# Fitting a nanobody to a DUF371 protein

How should a binder meet a surface where arginines, acidic side chains and exposed hydrophobic groups lie side by side? A charged residue can form a salt bridge there, but it must shed water and may end up beside a like charge. A DUF371 domain-containing protein from Nitrososphaerota poses this problem at a site built mostly from loops.

Target sequence: MLTEEIQFCGHKNIRSLHTRTIEITKDPNLTLNGDCIIGVSATKSCSDLTSAMKNKIRRNRSIVEIDLIVEPFSIKIHGIGNDNLLLTHLHDIVLRKSNFICDRTLCLSCNVSAIQIPRKMIDLLKDPSKQGLLVIGVE

Starting nanobody (VHH): EVQLVESGGGLVQPGGSLTLSCAASGFIIGLFEVAWYRQAPGKKRELVAFISTKGTAQYMDSVKGRFTISRDNAKNSVYLQMNSLRAEDTAVYYCAADNERYESESWGQGTLVTVSS

In silico complex, binder last:
Amino acid sequence: MLTEEIQFCGHKNIRSLHTRTIEITKDPNLTLNGDCIIGVSATKSCSDLTSAMKNKIRRNRSIVEIDLIVEPFSIKIHGIGNDNLLLTHLHDIVLRKSNFICDRTLCLSCNVSAIQIPRKMIDLLKDPSKQGLLVIGVE
Amino acid sequence: EVQLVESGGGLVQPGGSLTLSCAASGFIIGLFEVAWYRQAPGKKRELVAFISTKGTAQYMDSVKGRFTISRDNAKNSVYLQMNSLRAEDTAVYYCAADNERYESESWGQGTLVTVSS
């Protein structure tokens, strides 16, 4: 399994209420309108993923396992890669429950969206000094 | 009611051109990311082209240099200009629009493009 880690920070405006997506962004700013955003100031975007990781994700029906870690809690998120994934966005990464592909889309058909992330984890992420980790794994 | 309607499909010879349009009603398409997909008989639906809300376009390798996606927000429409068409481009073409802020994703019903001599 190939893995890649992305660190991100909390923000006071994180709500994590979106029913269809989860997003992290390199942008340090977040308004209350960003219901999908769970982390800001991320260390990597879609474009920053290694070529090896991008190649594995860009395979039809590749299983993408994602560990979201906000110490001391963690959850596993599962999605599916696709050979049409662009993986080109300079700032954002989006996990989607749907099959819509844009330049931010990391994986499709995800089993978890922002609203389904345990609130105890989201409450921790409302502190700007809190850090979270996204660990992307692909067989 | 929210709708996307594709038009402009038809029969064309190899090397020919077509312009597909995707007209939106019930929402402002300029606030949406838009993509064209196609599905050939017996194949999975595949992405063709994508355009951001700011007008930045990206293309799959199979169509790059031959197809151009564009917006006309005054007409509430998105277009796919298809040039140098090949038999492999024969498919039903769908447009789709998404806006995460409003949790709104819409798909058109498709328009058939047939490339044959």

Each step makes one mutation in the parent sequence, the best design so far. Numbering is sequential along each chain and follows no antibody scheme. All structures and outcomes here are computed predictions, and none has been checked in the laboratory.

## Step 1: A97I

Ala97, in the binder's CDR3, only grazes target Phe100. Isoleucine here is expected to reduce affinity sharply. The variant cannot be placed reliably on the target, possibly because the branched side chain disturbs the base of the loop.

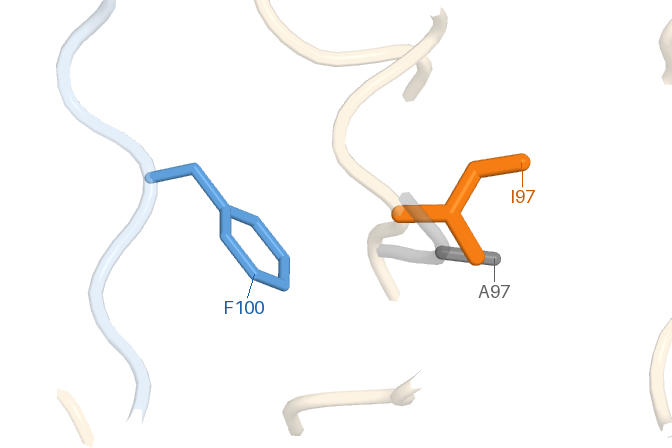
A97I near target Phe100, with the old side chain gray, the new one orange and target residues blue. Only one of the repeated predictions is pictured each time, with dashes for its possible hydrogen bonds; a bond that most other predictions lack is treated as absent in the text.

## Step 2: E103S

Glu103 in CDR3 rests against target His18 and Thr19 and hydrogen bonds to the latter. The serine variant is predicted to bind worse. Its position is uncertain, but serine is probably too short to reach this target loop.

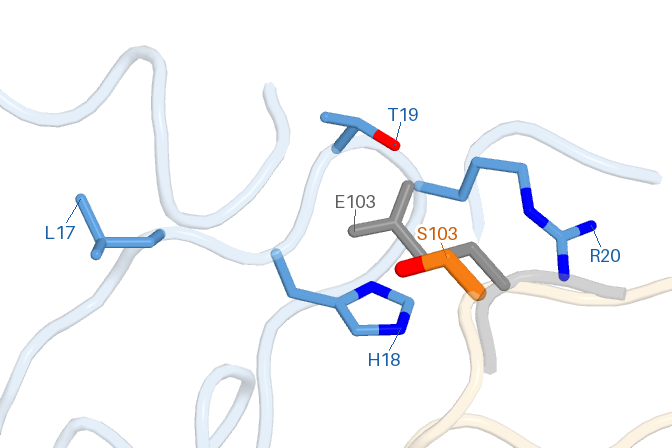
E103S beside target Leu17, His18, Thr19 and Arg20.

## Step 3: Q58F

Gln58 in CDR2 hydrogen bonds to target Thr88 and Asp103. Phenylalanine comes out far behind in the prediction. No clear binding mode emerges, which may reflect a bulky ring that can make neither bond.

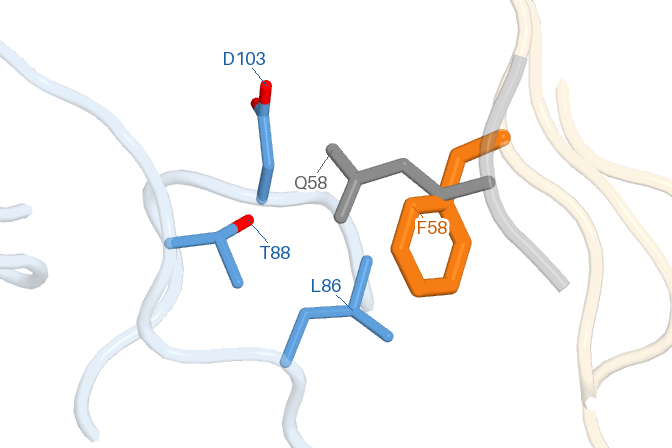
Q58F with target Leu86, Thr88 and Asp103.

## Step 4: E100L

Glu100 in CDR3 forms salt bridges with target Arg96 and Arg104, touches Thr21 and lies near the like-charged Glu23. With leucine, the modelled interaction gets much stronger, and E100L enters the parent sequence.

Leu100 keeps a backbone hydrogen bond to target His18 and nestles against Thr21 and Val94. Hydrophobic contact with these strand residues, along with relief from repulsion, appears to outweigh the lost salt bridges, including one between binder Glu33 and target Arg96.

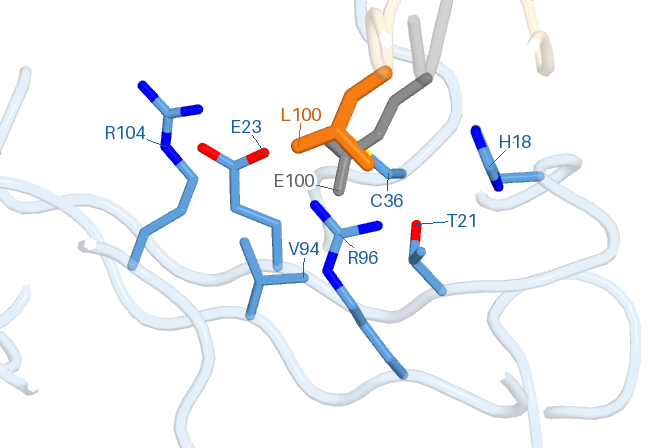
E100L among target Thr21, Glu23, Val94, Arg96 and Arg104.

## Step 5: A96I

Ala96 in CDR3 sits against target Phe100. The isoleucine variant is predicted to bind far worse and yields no dependable complex. A methyl group may be all that fits beside the ring.

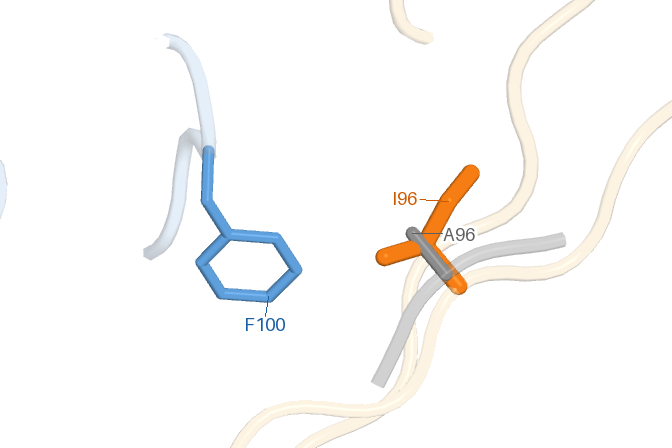
A96I next to target Phe100.

## Step 6: L100D

Binder Leu100 contacts target Thr21 and Val94. Aspartate comes out behind in the prediction. It keeps the backbone bond and pairs with target Arg96 and Arg104, but gives up leucine's packing. Here again, salt bridges seem to be worth less than a good nonpolar fit.

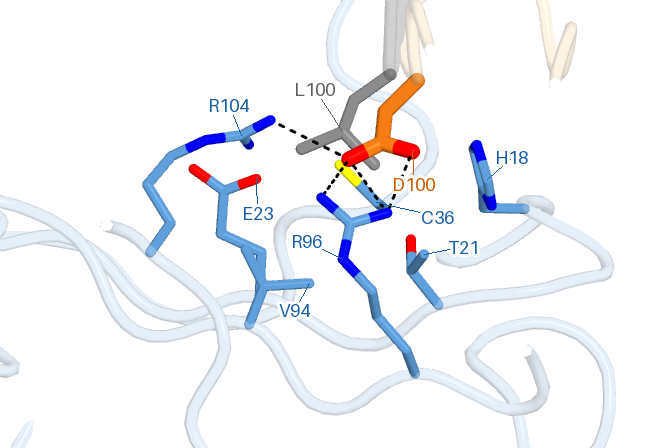
L100D with target Thr21, Val94, Arg96 and Arg104.

## Step 7: E105V

Glu105 in CDR3 makes a salt bridge to target Arg20, hydrogen bonds to Ser98 and leans on Phe100. Valine is expected to reduce affinity greatly. The complex is poorly defined, plausibly because a short nonpolar group replaces neither polar contact.

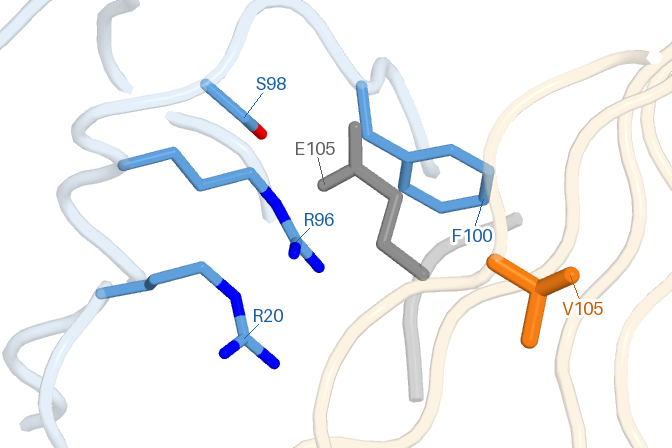
E105V near target Arg20, Ser98 and Phe100.

## Step 8: E105Y

Tyrosine now replaces the same glutamate, which links target Arg20, Ser98 and Phe100. The modelled interaction gets much weaker. Tyr105 finds no lasting partner, and binder Gln58 loses its packing against target Thr88. Greater length and a hydroxyl apparently cannot stand in for a flexible carboxylate.

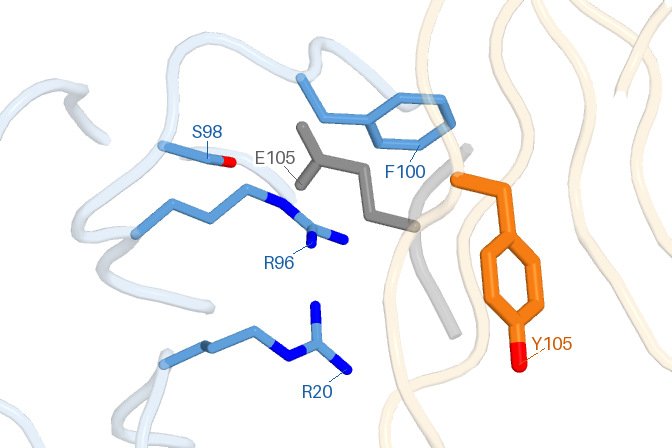
E105Y near target Arg20, Ser98 and Phe100.

## Step 9: E33D

Glu33 in CDR1 touches target Cys102 and forms a salt bridge with Arg104, close to the acidic Asp103. Aspartate is expected to enhance affinity, so E33D joins E100L in the parent sequence.

Asp33 retains both the bridge and the acidic neighbour but no longer touches Cys102, while binder framework residue Trp107 gains contact with target Phe100. The shorter acid may let the surfaces settle together more comfortably.

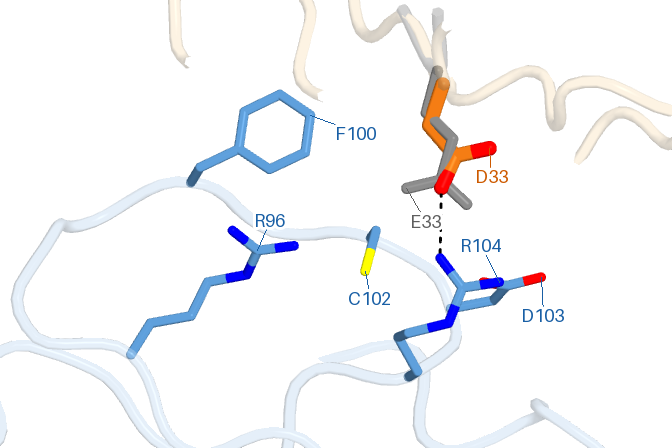
E33D with target Phe100, Cys102, Asp103 and Arg104.

## Step 10: S52L

Ser52 in CDR2 makes only glancing contact with target Asp103. Leucine comes out far behind in the prediction, with no trustworthy placement. Crowding a carboxylate with a larger hydrophobic group is one possible cause.

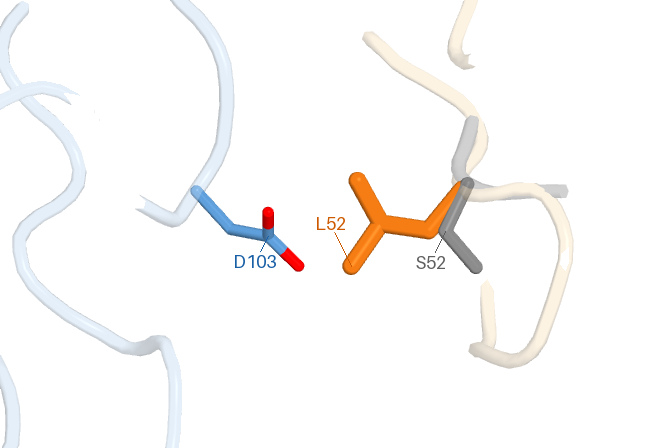
S52L laid onto the earlier design's pose, beside target Asp103.

## Step 11: L100Y

In the current parent sequence, Leu100 lies against target Thr21, Val94 and Arg104. The tyrosine variant is predicted to bind worse.

Tyr100 adds hydrogen bonds to target Thr21, Glu23 and Arg104 and touches Cys36 and Val94, yet binder Glu105 and Trp107 both lose contact with target Phe100. Making room for the ring may cost more elsewhere than it gains locally.

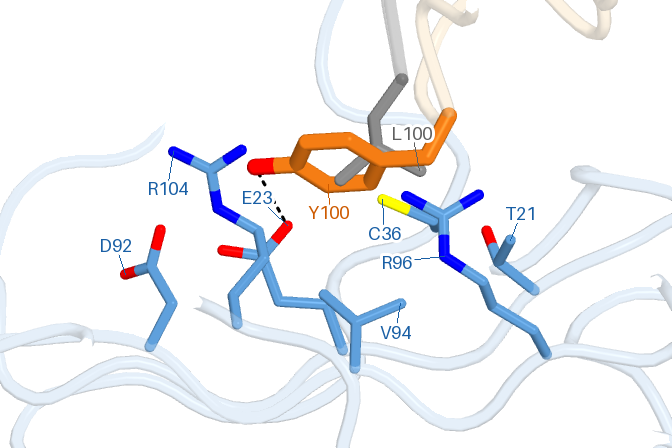
L100Y among target Thr21, Glu23, Cys36, Val94 and Arg104.

## Step 12: D98A

Asp98 in CDR3 forms salt bridges with target Arg20 and Arg96 and touches Phe100. Alanine comes out ahead in the prediction, and D98A is carried forward with E33D/E100L.

Ala98 keeps only the contact with target Phe100, which binder Asp33 now also reaches. Burying a carboxylate beside that ring may have cost more than its salt bridges repaid.

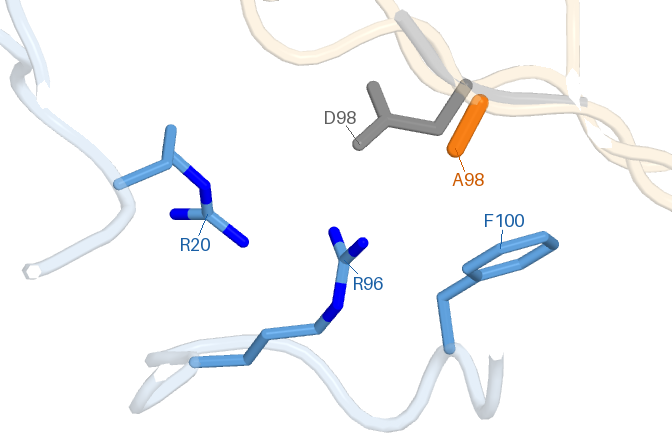
D98A with target Arg20, Arg96 and Phe100.

## Step 13: S104L

Ser104 in CDR3 has no persistent contact with the target. With leucine, the modelled interaction gets weaker. Leu104 does not engage the target either, so the contacts leave this result unexplained.

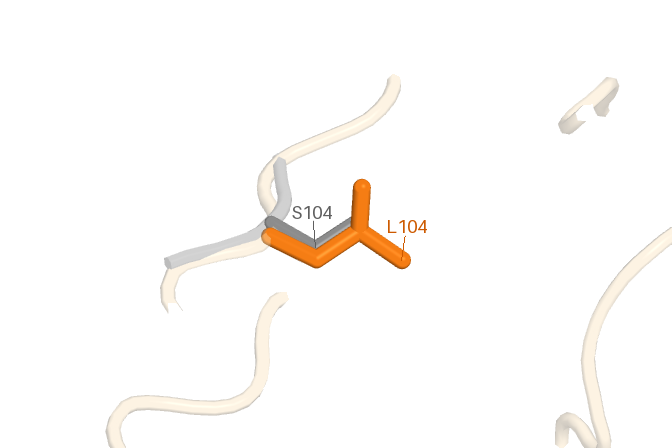
S104L, with no target residue near enough to draw.

## Step 14: A97I

This mutation is now made in the E33D/D98A/E100L parent sequence, where Ala97 still just brushes target Phe100. The variant is predicted to bind far worse and again has no reliable placement. The intolerance persists despite nearby changes, which suggests a constraint within the nanobody itself.

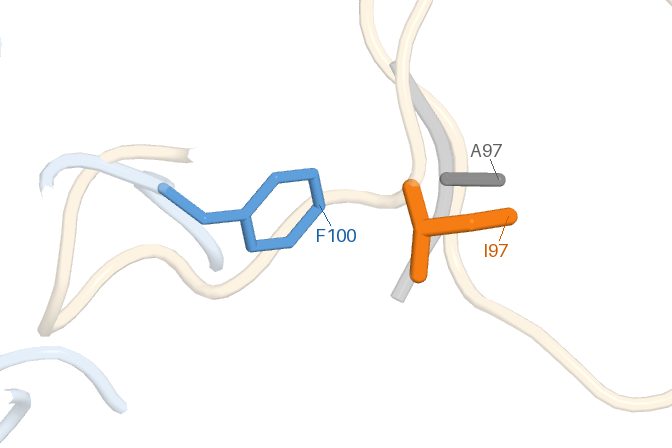
A97I laid onto the earlier design's pose, near target Phe100.

## Step 15: E103L

Binder Glu103 lies along target His18 and Thr19, near the acidic Asp35, and hydrogen bonds to both the backbone and side chain of Thr19. Leucine is expected to reduce affinity substantially. It merely skims target Arg20. Together with E103S, this suggests that the position needs both reach and hydrogen bonding.

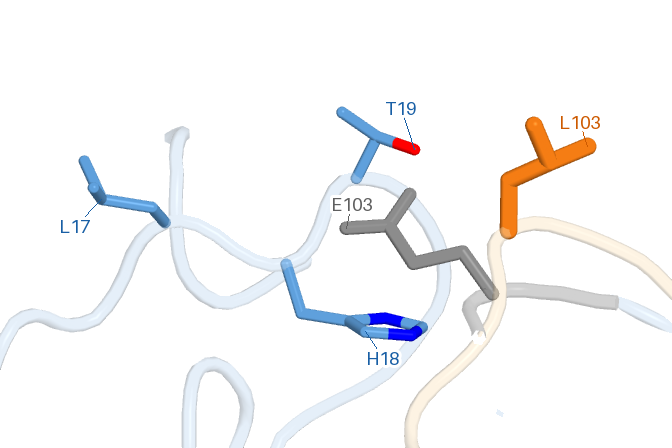
E103L beside target Leu17, His18 and Thr19.

## Step 16: L100T

Binder Leu100 now fits against target Thr21, Cys36 and Val94. Threonine comes out far behind in the prediction. It retains only the backbone bond to target His18, although binder Glu105 gains a salt bridge with target Arg20. Being uncharged is evidently not enough here, and the side chain probably has to fill the space too.

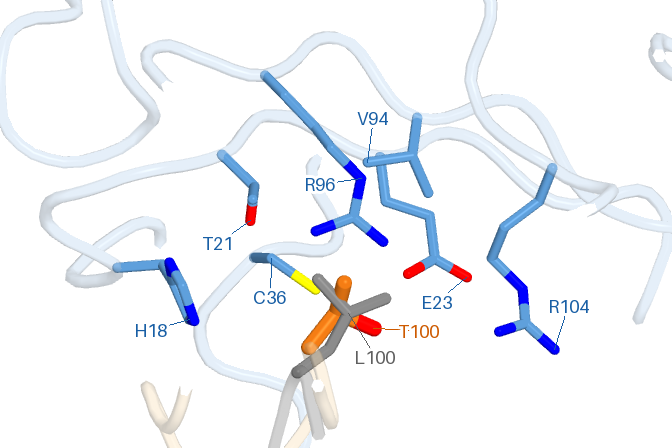
L100T with target His18, Thr21, Cys36 and Val94.

## The resulting design: E33D/D98A/E100L

The best design of the series carries E33D/D98A/E100L. It is predicted to bind far better than the start, and its interface is modelled with confidence.

Final sequence: EVQLVESGGGLVQPGGSLTLSCAASGFIIGLFDVAWYRQAPGKKRELVAFISTKGTAQYMDSVKGRFTISRDNAKNSVYLQMNSLRAEDTAVYYCAAANLRYESESWGQGTLVTVSS

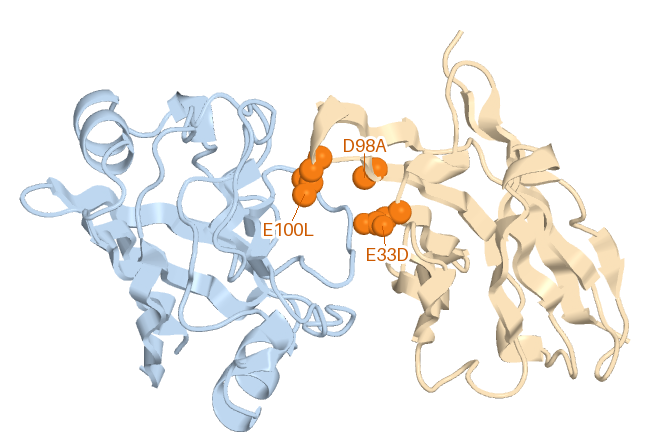
The final complex, with the target pale blue, the binder pale orange and the E33D/D98A/E100L side chains as orange spheres.

## What this target wants from a binder

The predictions favor close nonpolar contact at two places. Target Phe100 is surrounded by binder Asp33, Ala96, Ala98, Glu105 and Trp107, with alanine preferred over the alternatives tried at 96 and 98. The patch of target Thr21, Cys36 and Val94 suits leucine at binder position 100 better than an acid, threonine or tyrosine.

Polar side chains are favored where they have well-placed partners on the target: a short acid at 33 for Arg104, glutamine at 58 for Thr88, and glutamates at 103 and 105 for Thr19 and Ser98. Binder Tyr37, Leu47, Phe50 and Met60 extend the modelled interface over target Asn84, Leu86 and Ile101 to Asp103, though no step varies them.

The predictions argue against bulky hydrophobic replacements at binder positions 52, 58, 96, 97 and 104, and against giving up Glu103 or Glu105. They also caution against matching every target arginine with an acid, since at binder positions 98 and 100 a nonpolar side chain of suitable size is expected to do better.